# Recognition of a bacterial DOMON-like domain by a helical minibinder

An arginine stands among the strands of the binding site on this bacterial DOMON-like domain-containing protein, sharing the surface with glutamines, a tyrosine and charges of both signs. A 79-residue minibinder meets that surface mainly through helices 1 and 4. All structures and outcomes described here are computed, not measured.

Target sequence: MLVHKLREFEGLYDDEFQIQAGFSQQDVSYRLEFRLSGPLEKLLIPPKAQAPRFRDELWKRTCFEAFLGNKDSDAYWEFNFSPSRDWAIYRFKSYRERIEIDQLELIDLVIQQERYPGDLILKIDIKPKDLFKVDRVGLTTVLEHASQKTSYWALTHAREKPDFHAPESLIVSNF

Starting binder: MTKAEVLKAANLVQRYLNRKGGAKKRKKAEENIKKLKESDNPLARKLGEALEKALAEGDPDSQEMLVARMEFIMSDDDQ

Backbone model:
Amino acid sequence: MLVHKLREFEGLYDDEFQIQAGFSQQDVSYRLEFRLSGPLEKLLIPPKAQAPRFRDELWKRTCFEAFLGNKDSDAYWEFNFSPSRDWAIYRFKSYRERIEIDQLELIDLVIQQERYPGDLILKIDIKPKDLFKVDRVGLTTVLEHASQKTSYWALTHAREKPDFHAPESLIVSNF
Amino acid sequence: MTKAEVLKAANLVQRYLNRKGGAKKRKKAEENIKKLKESDNPLARKLGEALEKALAEGDPDSQEMLVARMEFIMSDDDQ
């Protein structure tokens, strides 16, 4: 497993918060981990949902995200994971060109959330019906601050505005 | 050590690695590394060893440290 430190777009919060993320492929599943550390009381963190489900627009709140693709295609998956354990899954045929999917037929997903005074941890298991090789990965986070500011965290930032879908934001490796 | 205590100790060392400080803060970081290296939990000991190396090298982004921390986080508390 490779573990990565995410970087805030403007560098304004890097000494106050730290976000680490990991991705690995197993025989029948993908695994993702996110660790957020810092003064969590300064953030707005969605509380655990009674019954986790698909929800659109999770990124409007504190949200962890993964972009999974293959170097031989422009197509990719976007996964959004809330601290509430709600989730969203989107398919793109190319940069921001979303297509419709029936995610209930395609993917089984389990999110576990642990919280400590200075750490929020998400552990995610994704079991797609048809496992595909992933060698392009984007790992990102949106943090909603109690100050009403939003910060954007990614492996890299290459555009004038935060753009998690930018191809430059995905790393290519043998996962 | 509990999982919360391990993470608190590791976070203190990480803050020192990120921001530095005077001798008092360095000594506190070293004390927390010692606690981790003396833990009954082998993953906490591995994390303590990785943090010690990162501190000696002055490397706040040590891959060994990041991996050891994530391995500890992914472990089950009820083993």

Each candidate is made from the best design so far, the incumbent, and compared with it. All substitutions are in the binder.

## R69A

R69A, in helix 4, greatly increases predicted affinity. The original arginine lies against target R35, bringing like charges together, whereas alanine only grazes R35 and Q20. Relief of repulsion is a likely explanation, although binder N11 and Q14 also gain hydrogen bonds to target S37 and R35, respectively. This candidate becomes the incumbent.

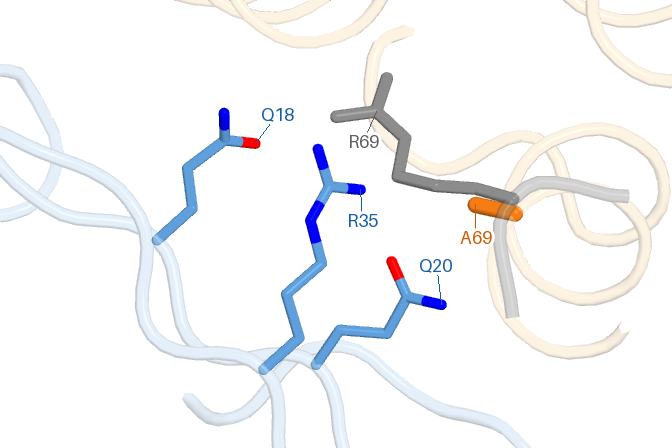
R69A near target Q18, Q20 and R35, with the old side chain gray, the new one orange and target residues blue. Each close-up shows one of several predicted models, with close polar atoms joined by dashes; some don't hold up in repeat predictions, and the text doesn't count them.

## L7W

With L7W in helix 1, the candidate is predicted to bind much worse. Leucine rests against target Y116, and tryptophan additionally reaches R35 and hydrogen-bonds to D119. However, binder K3, N11 and R19 each lose a contact, suggesting that the large indole fits at the expense of the rest of the helix.

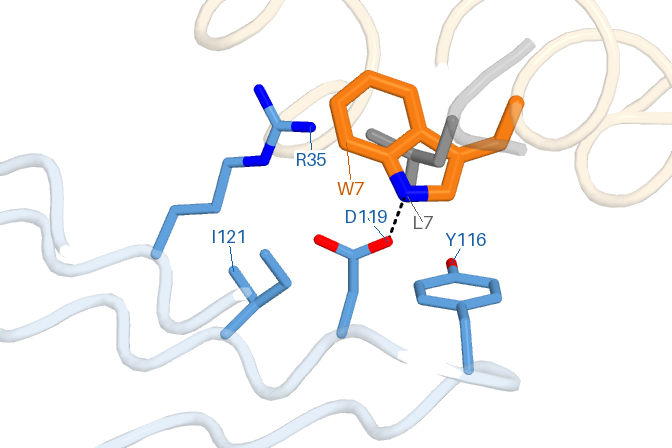
L7W with target R35, Y116, D119 and I121.

## L66D

The calculation strongly disfavors L66D in helix 4. Leucine lies against target K5 and Q20. Aspartate hydrogen-bonds to Q20 but leaves K5, and binder N11 and N18 lose hydrogen bonds. A short carboxylate, costly to strip of water, probably cannot replace leucine's nonpolar surface.

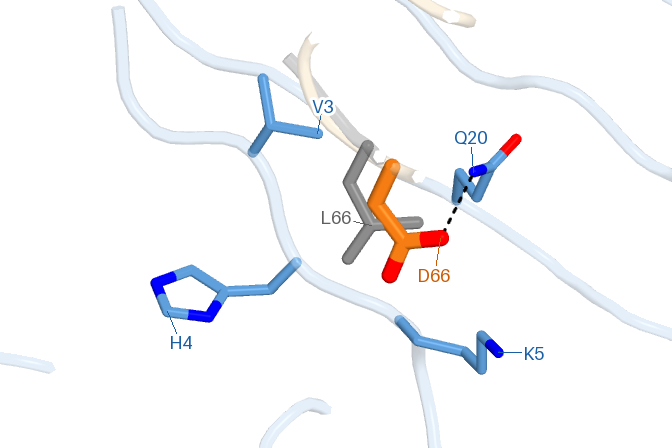
L66D beside target V3, H4, K5 and Q20.

## A69G

Predicted affinity is far lower with A69G. Although alanine makes little contact, removing its methyl group shifts the pose: glycine merely brushes target L2, and binder N11, Q14 and N18 lose hydrogen bonds. Glycine's flexibility may weaken helix 4 and disturb how both helices sit.

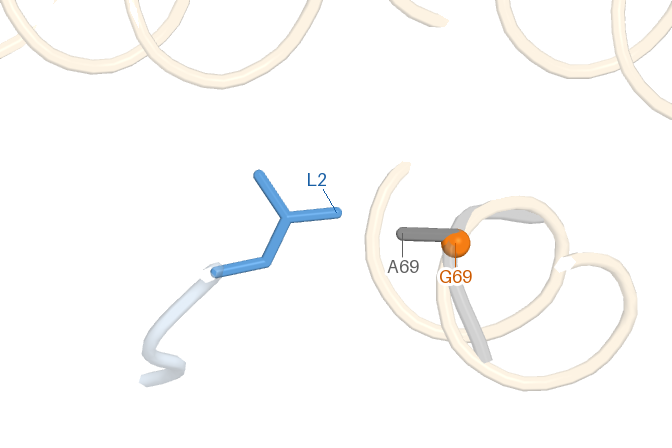
A69G near target L2, with the old binder laid onto the new pose.

## K3M/R19K/I73M

K3M/R19K/I73M decreases predicted affinity. In helix 1, methionine 3 keeps contact with target Y116 but gives up the salt bridge to E114, while lysine 19 loses arginine's contact with target D15. In helix 4, methionine 73 preserves isoleucine's contacts. The helix 1 losses are plausible causes, but the three effects cannot be separated.

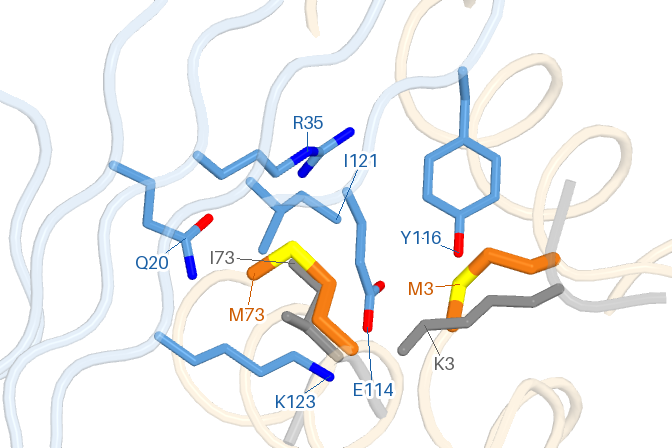
I73M and K3M with target Q20, R35, E114, Y116, I121 and K123.

## L66E

L66E is predicted to be highly damaging. Like aspartate, glutamate hydrogen-bonds to target Q20 and loses contact with K5. Even this longer acid forms no salt bridge with the lysine, so a nearby opposite charge seems a poor reason to surrender nonpolar packing.

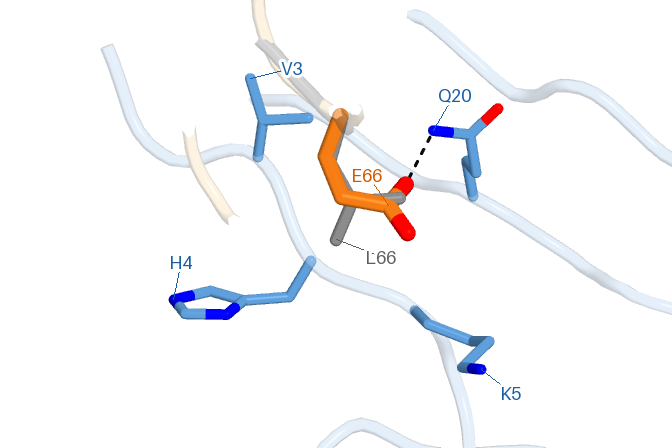
L66E beside target V3, H4, K5 and Q20.

## D61W

The loop substitution D61W lowers predicted affinity sharply. Aspartate forms salt bridges with target K5 and R7. Tryptophan touches both but cannot complement their charge, which probably explains the penalty. Binder N11 also loses its hydrogen bond to target S37.

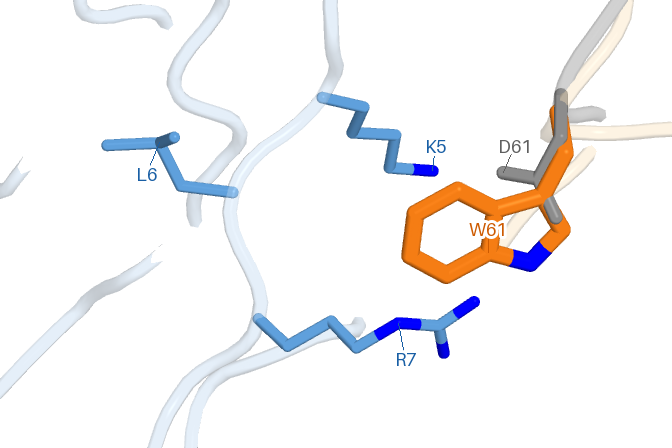
D61W with target K5, L6 and R7.

## M74R

M74R, in helix 4, is predicted to be advantageous. Methionine lies against target R31, E33 and K123. Arginine retains these contacts, adding salt bridges to E33 and D125 and hydrogen bonds to the backbone of L32 and I124. This network apparently outweighs both the nearby positive charge of R31 and the loss of a backbone hydrogen bond from binder I73. M74R joins R69A in the incumbent.

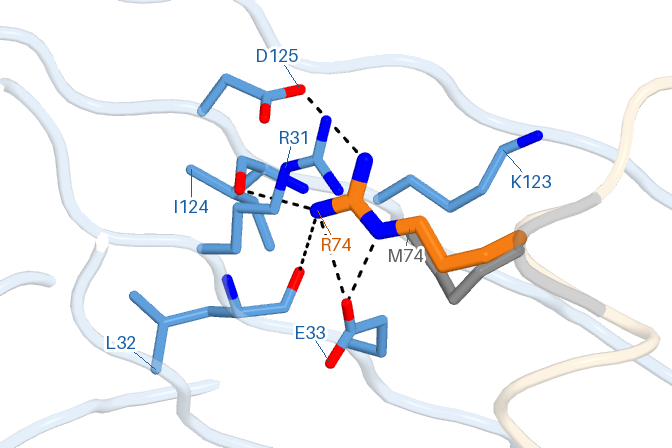
M74R among target R31, L32, E33, K123, I124 and D125.

## K3I

Predicted affinity decreases steeply with K3I. The helix 1 lysine pairs with target E114 and touches Y116, despite the like charge of target K123 nearby. The isoleucine candidate cannot be placed reliably, so its contacts are unknown. Loss of the salt bridge would fit both this result and the earlier candidate containing K3M.

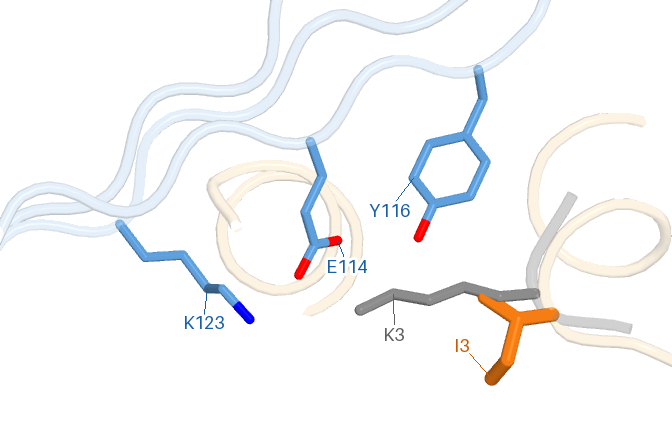
K3I laid onto the earlier design's pose, with target E114, Y116 and K123.

## A69S/R74Y/D76N

The helix 4 combination A69S/R74Y/D76N is strongly disfavored by the calculation. It removes the arginine that pairs with target E33 and D125, and alters two residues that make only glancing contact. Losing the arginine may matter, but no trustworthy pose emerges and no single substitution can be blamed.

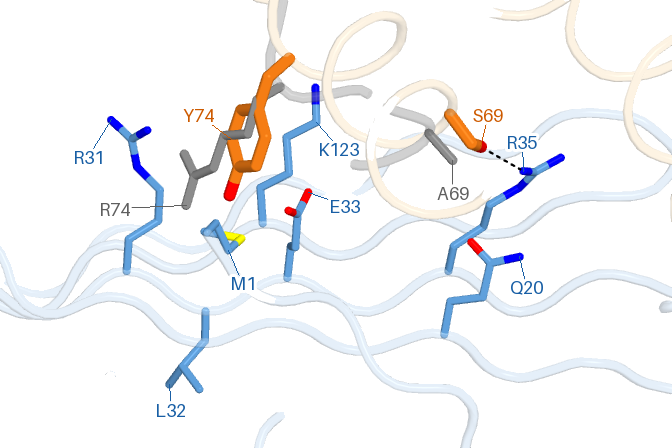
R74Y and A69S with target M1, Q20, R31, L32, E33, R35 and K123.

## N18Y/Q63E/R74L

The N18Y/Q63E/R74L candidate is predicted to bind far worse. Tyrosine 18 touches target K5 and Q18 without asparagine's hydrogen bonds. Glutamate 63, lacking glutamine's side-chain donor, loses the bond to the target V3 backbone. Leucine 74 retains only a contact with target E33. Each removes polar interactions, and their shares of the penalty are unresolved.

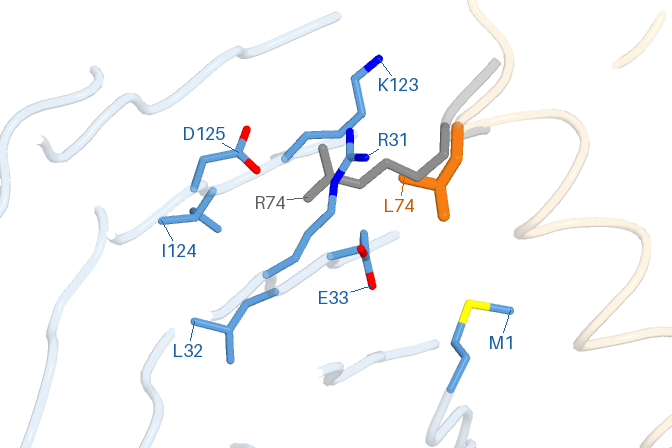
R74L with target M1, R31, L32, E33, K123, I124 and D125.

## R74A

With R74A alone, predicted affinity is lower. Alanine scarcely reaches target E33 and K123, and arginine's salt bridges and hydrogen bonds disappear. Binder L66 and I73 regain backbone hydrogen bonds to the target, but these seem insufficient compensation.

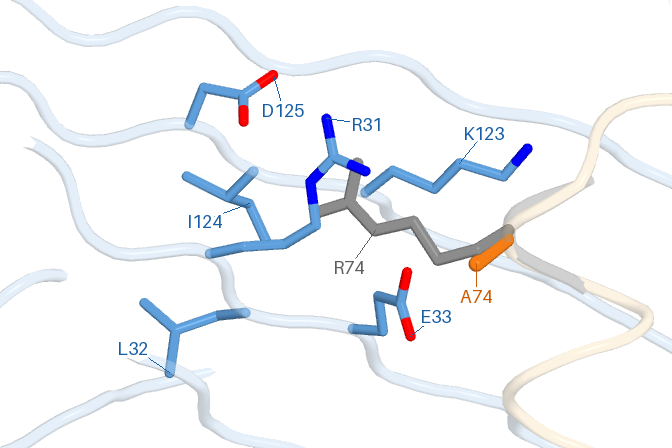
R74A among target R31, L32, E33, K123, I124 and D125.

## L66I

L66I causes a large decrease in predicted affinity. Isoleucine keeps contact with target K5 and Q20 and exchanges H4 for V3, while binder Q14 loses its hydrogen bond to Q20. These modest changes do not fully explain the result. Together with the acidic substitutions, it suggests that leucine's shape matters as well as its nonpolar character.

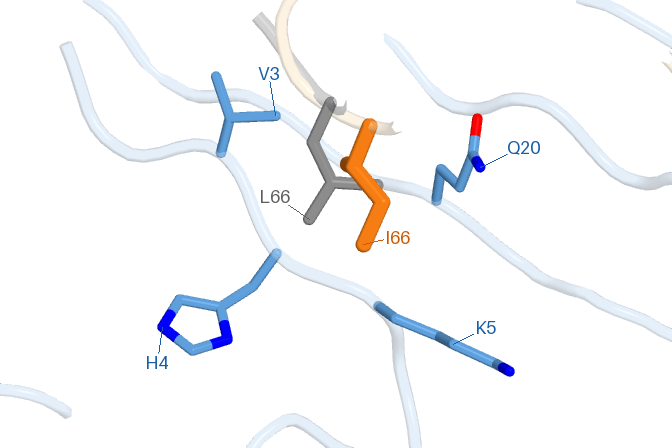
L66I beside target V3, H4, K5 and Q20.

## Q14E

The calculation favors Q14E in helix 1. Glutamine hydrogen-bonds to target Q20 and R35, whereas glutamate forms a salt bridge with R35. Since the side chains are nearly equal in size, charge complementarity is the likely benefit. Q14E is carried forward.

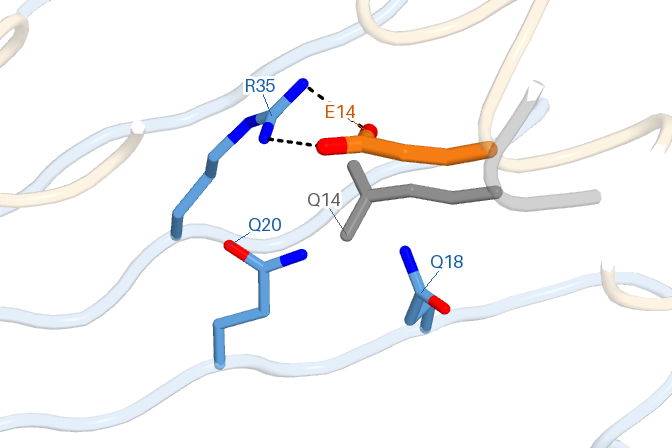
Q14E with target Q18, Q20 and R35.

## L7Y/A69I/M70F

With L7Y/A69I/M70F, the candidate is predicted to bind better. Tyrosine 7 keeps leucine's contacts with target Y116 and I121. Isoleucine 69 rests against target R35 without the starting arginine's charge. Phenylalanine 70 covers target V3, Q20, A21 and E33, as methionine does, and extends to G22.

Elsewhere, binder E14 gains a hydrogen bond to target Q18, and binder V67 loses contact with target V3. Fuller packing may explain the gain, though no substitution is tested alone. All three enter the incumbent.

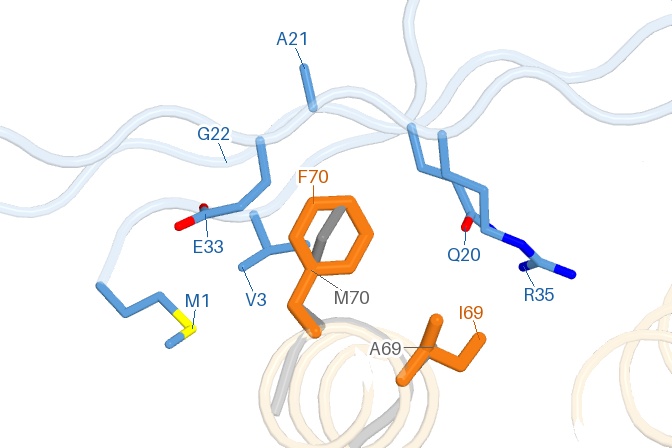
M70F and A69I with target M1, V3, Q20, A21, G22, E33 and R35.

## D77Y

D77Y, in helix 4, is predicted to be severely damaging. Aspartate forms a salt bridge with target K123, while tyrosine finds no lasting partner. Helix 1 contacts also rearrange, with gains at binder Y7 and R15 and losses at K3, E14 and N18. The salt bridge may therefore help hold the whole binder in register. The incumbent stands.

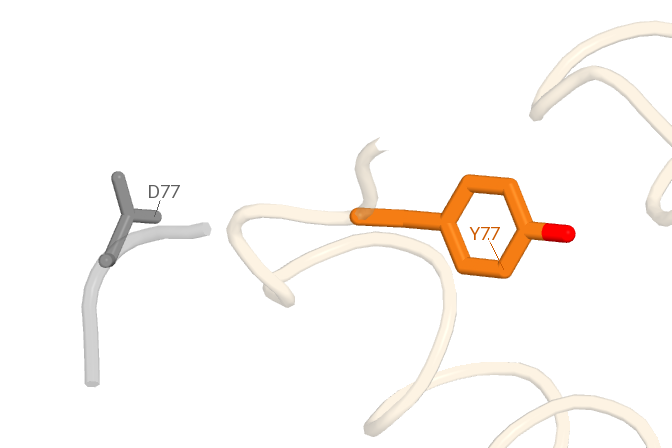
D77Y, with the old binder laid onto the new pose and no target residue close enough to draw.

## The resulting design

The best design is L7Y/Q14E/R69I/M70F/M74R relative to the start, and its predicted affinity is far higher. Its interface is modelled with confidence.

Final binder: MTKAEVYKAANLVERYLNRKGGAKKRKKAEENIKKLKESDNPLARKLGEALEKALAEGDPDSQEMLVAIFEFIRSDDDQ

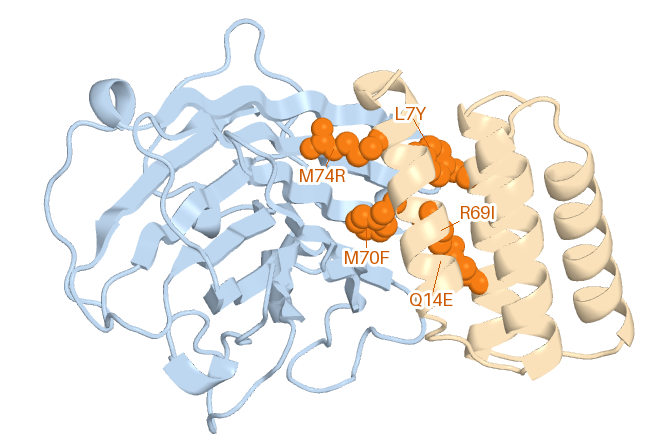
The final complex, with the target pale blue, the binder pale orange and side chains that differ from the start as orange spheres.

## What this target wants

Around target R35, the predictions favor glutamate at binder position 14 and an uncharged, nonpolar residue at 69: alanine, or isoleucine in the company of Y7 and F70. Arginine and glycine at 69 are disfavored. Packing is carried by leucine 66, phenylalanine 70 and isoleucine 73, with leucine or tyrosine at 7 against target Y116.

Around this core, the predictions favor matched charges: binder R74 with target E33 and D125, binder K3 with target E114, binder D61 with target K5, and binder D77 with target K123. Hydrogen-bonding amides at 18 and 63 also appear worth keeping, although they are changed only in combination.

The calculations argue against trading these salt bridges for hydrophobic or aromatic side chains, placing tryptophan at 7, or replacing leucine 66 with an acid or even its isomer, isoleucine.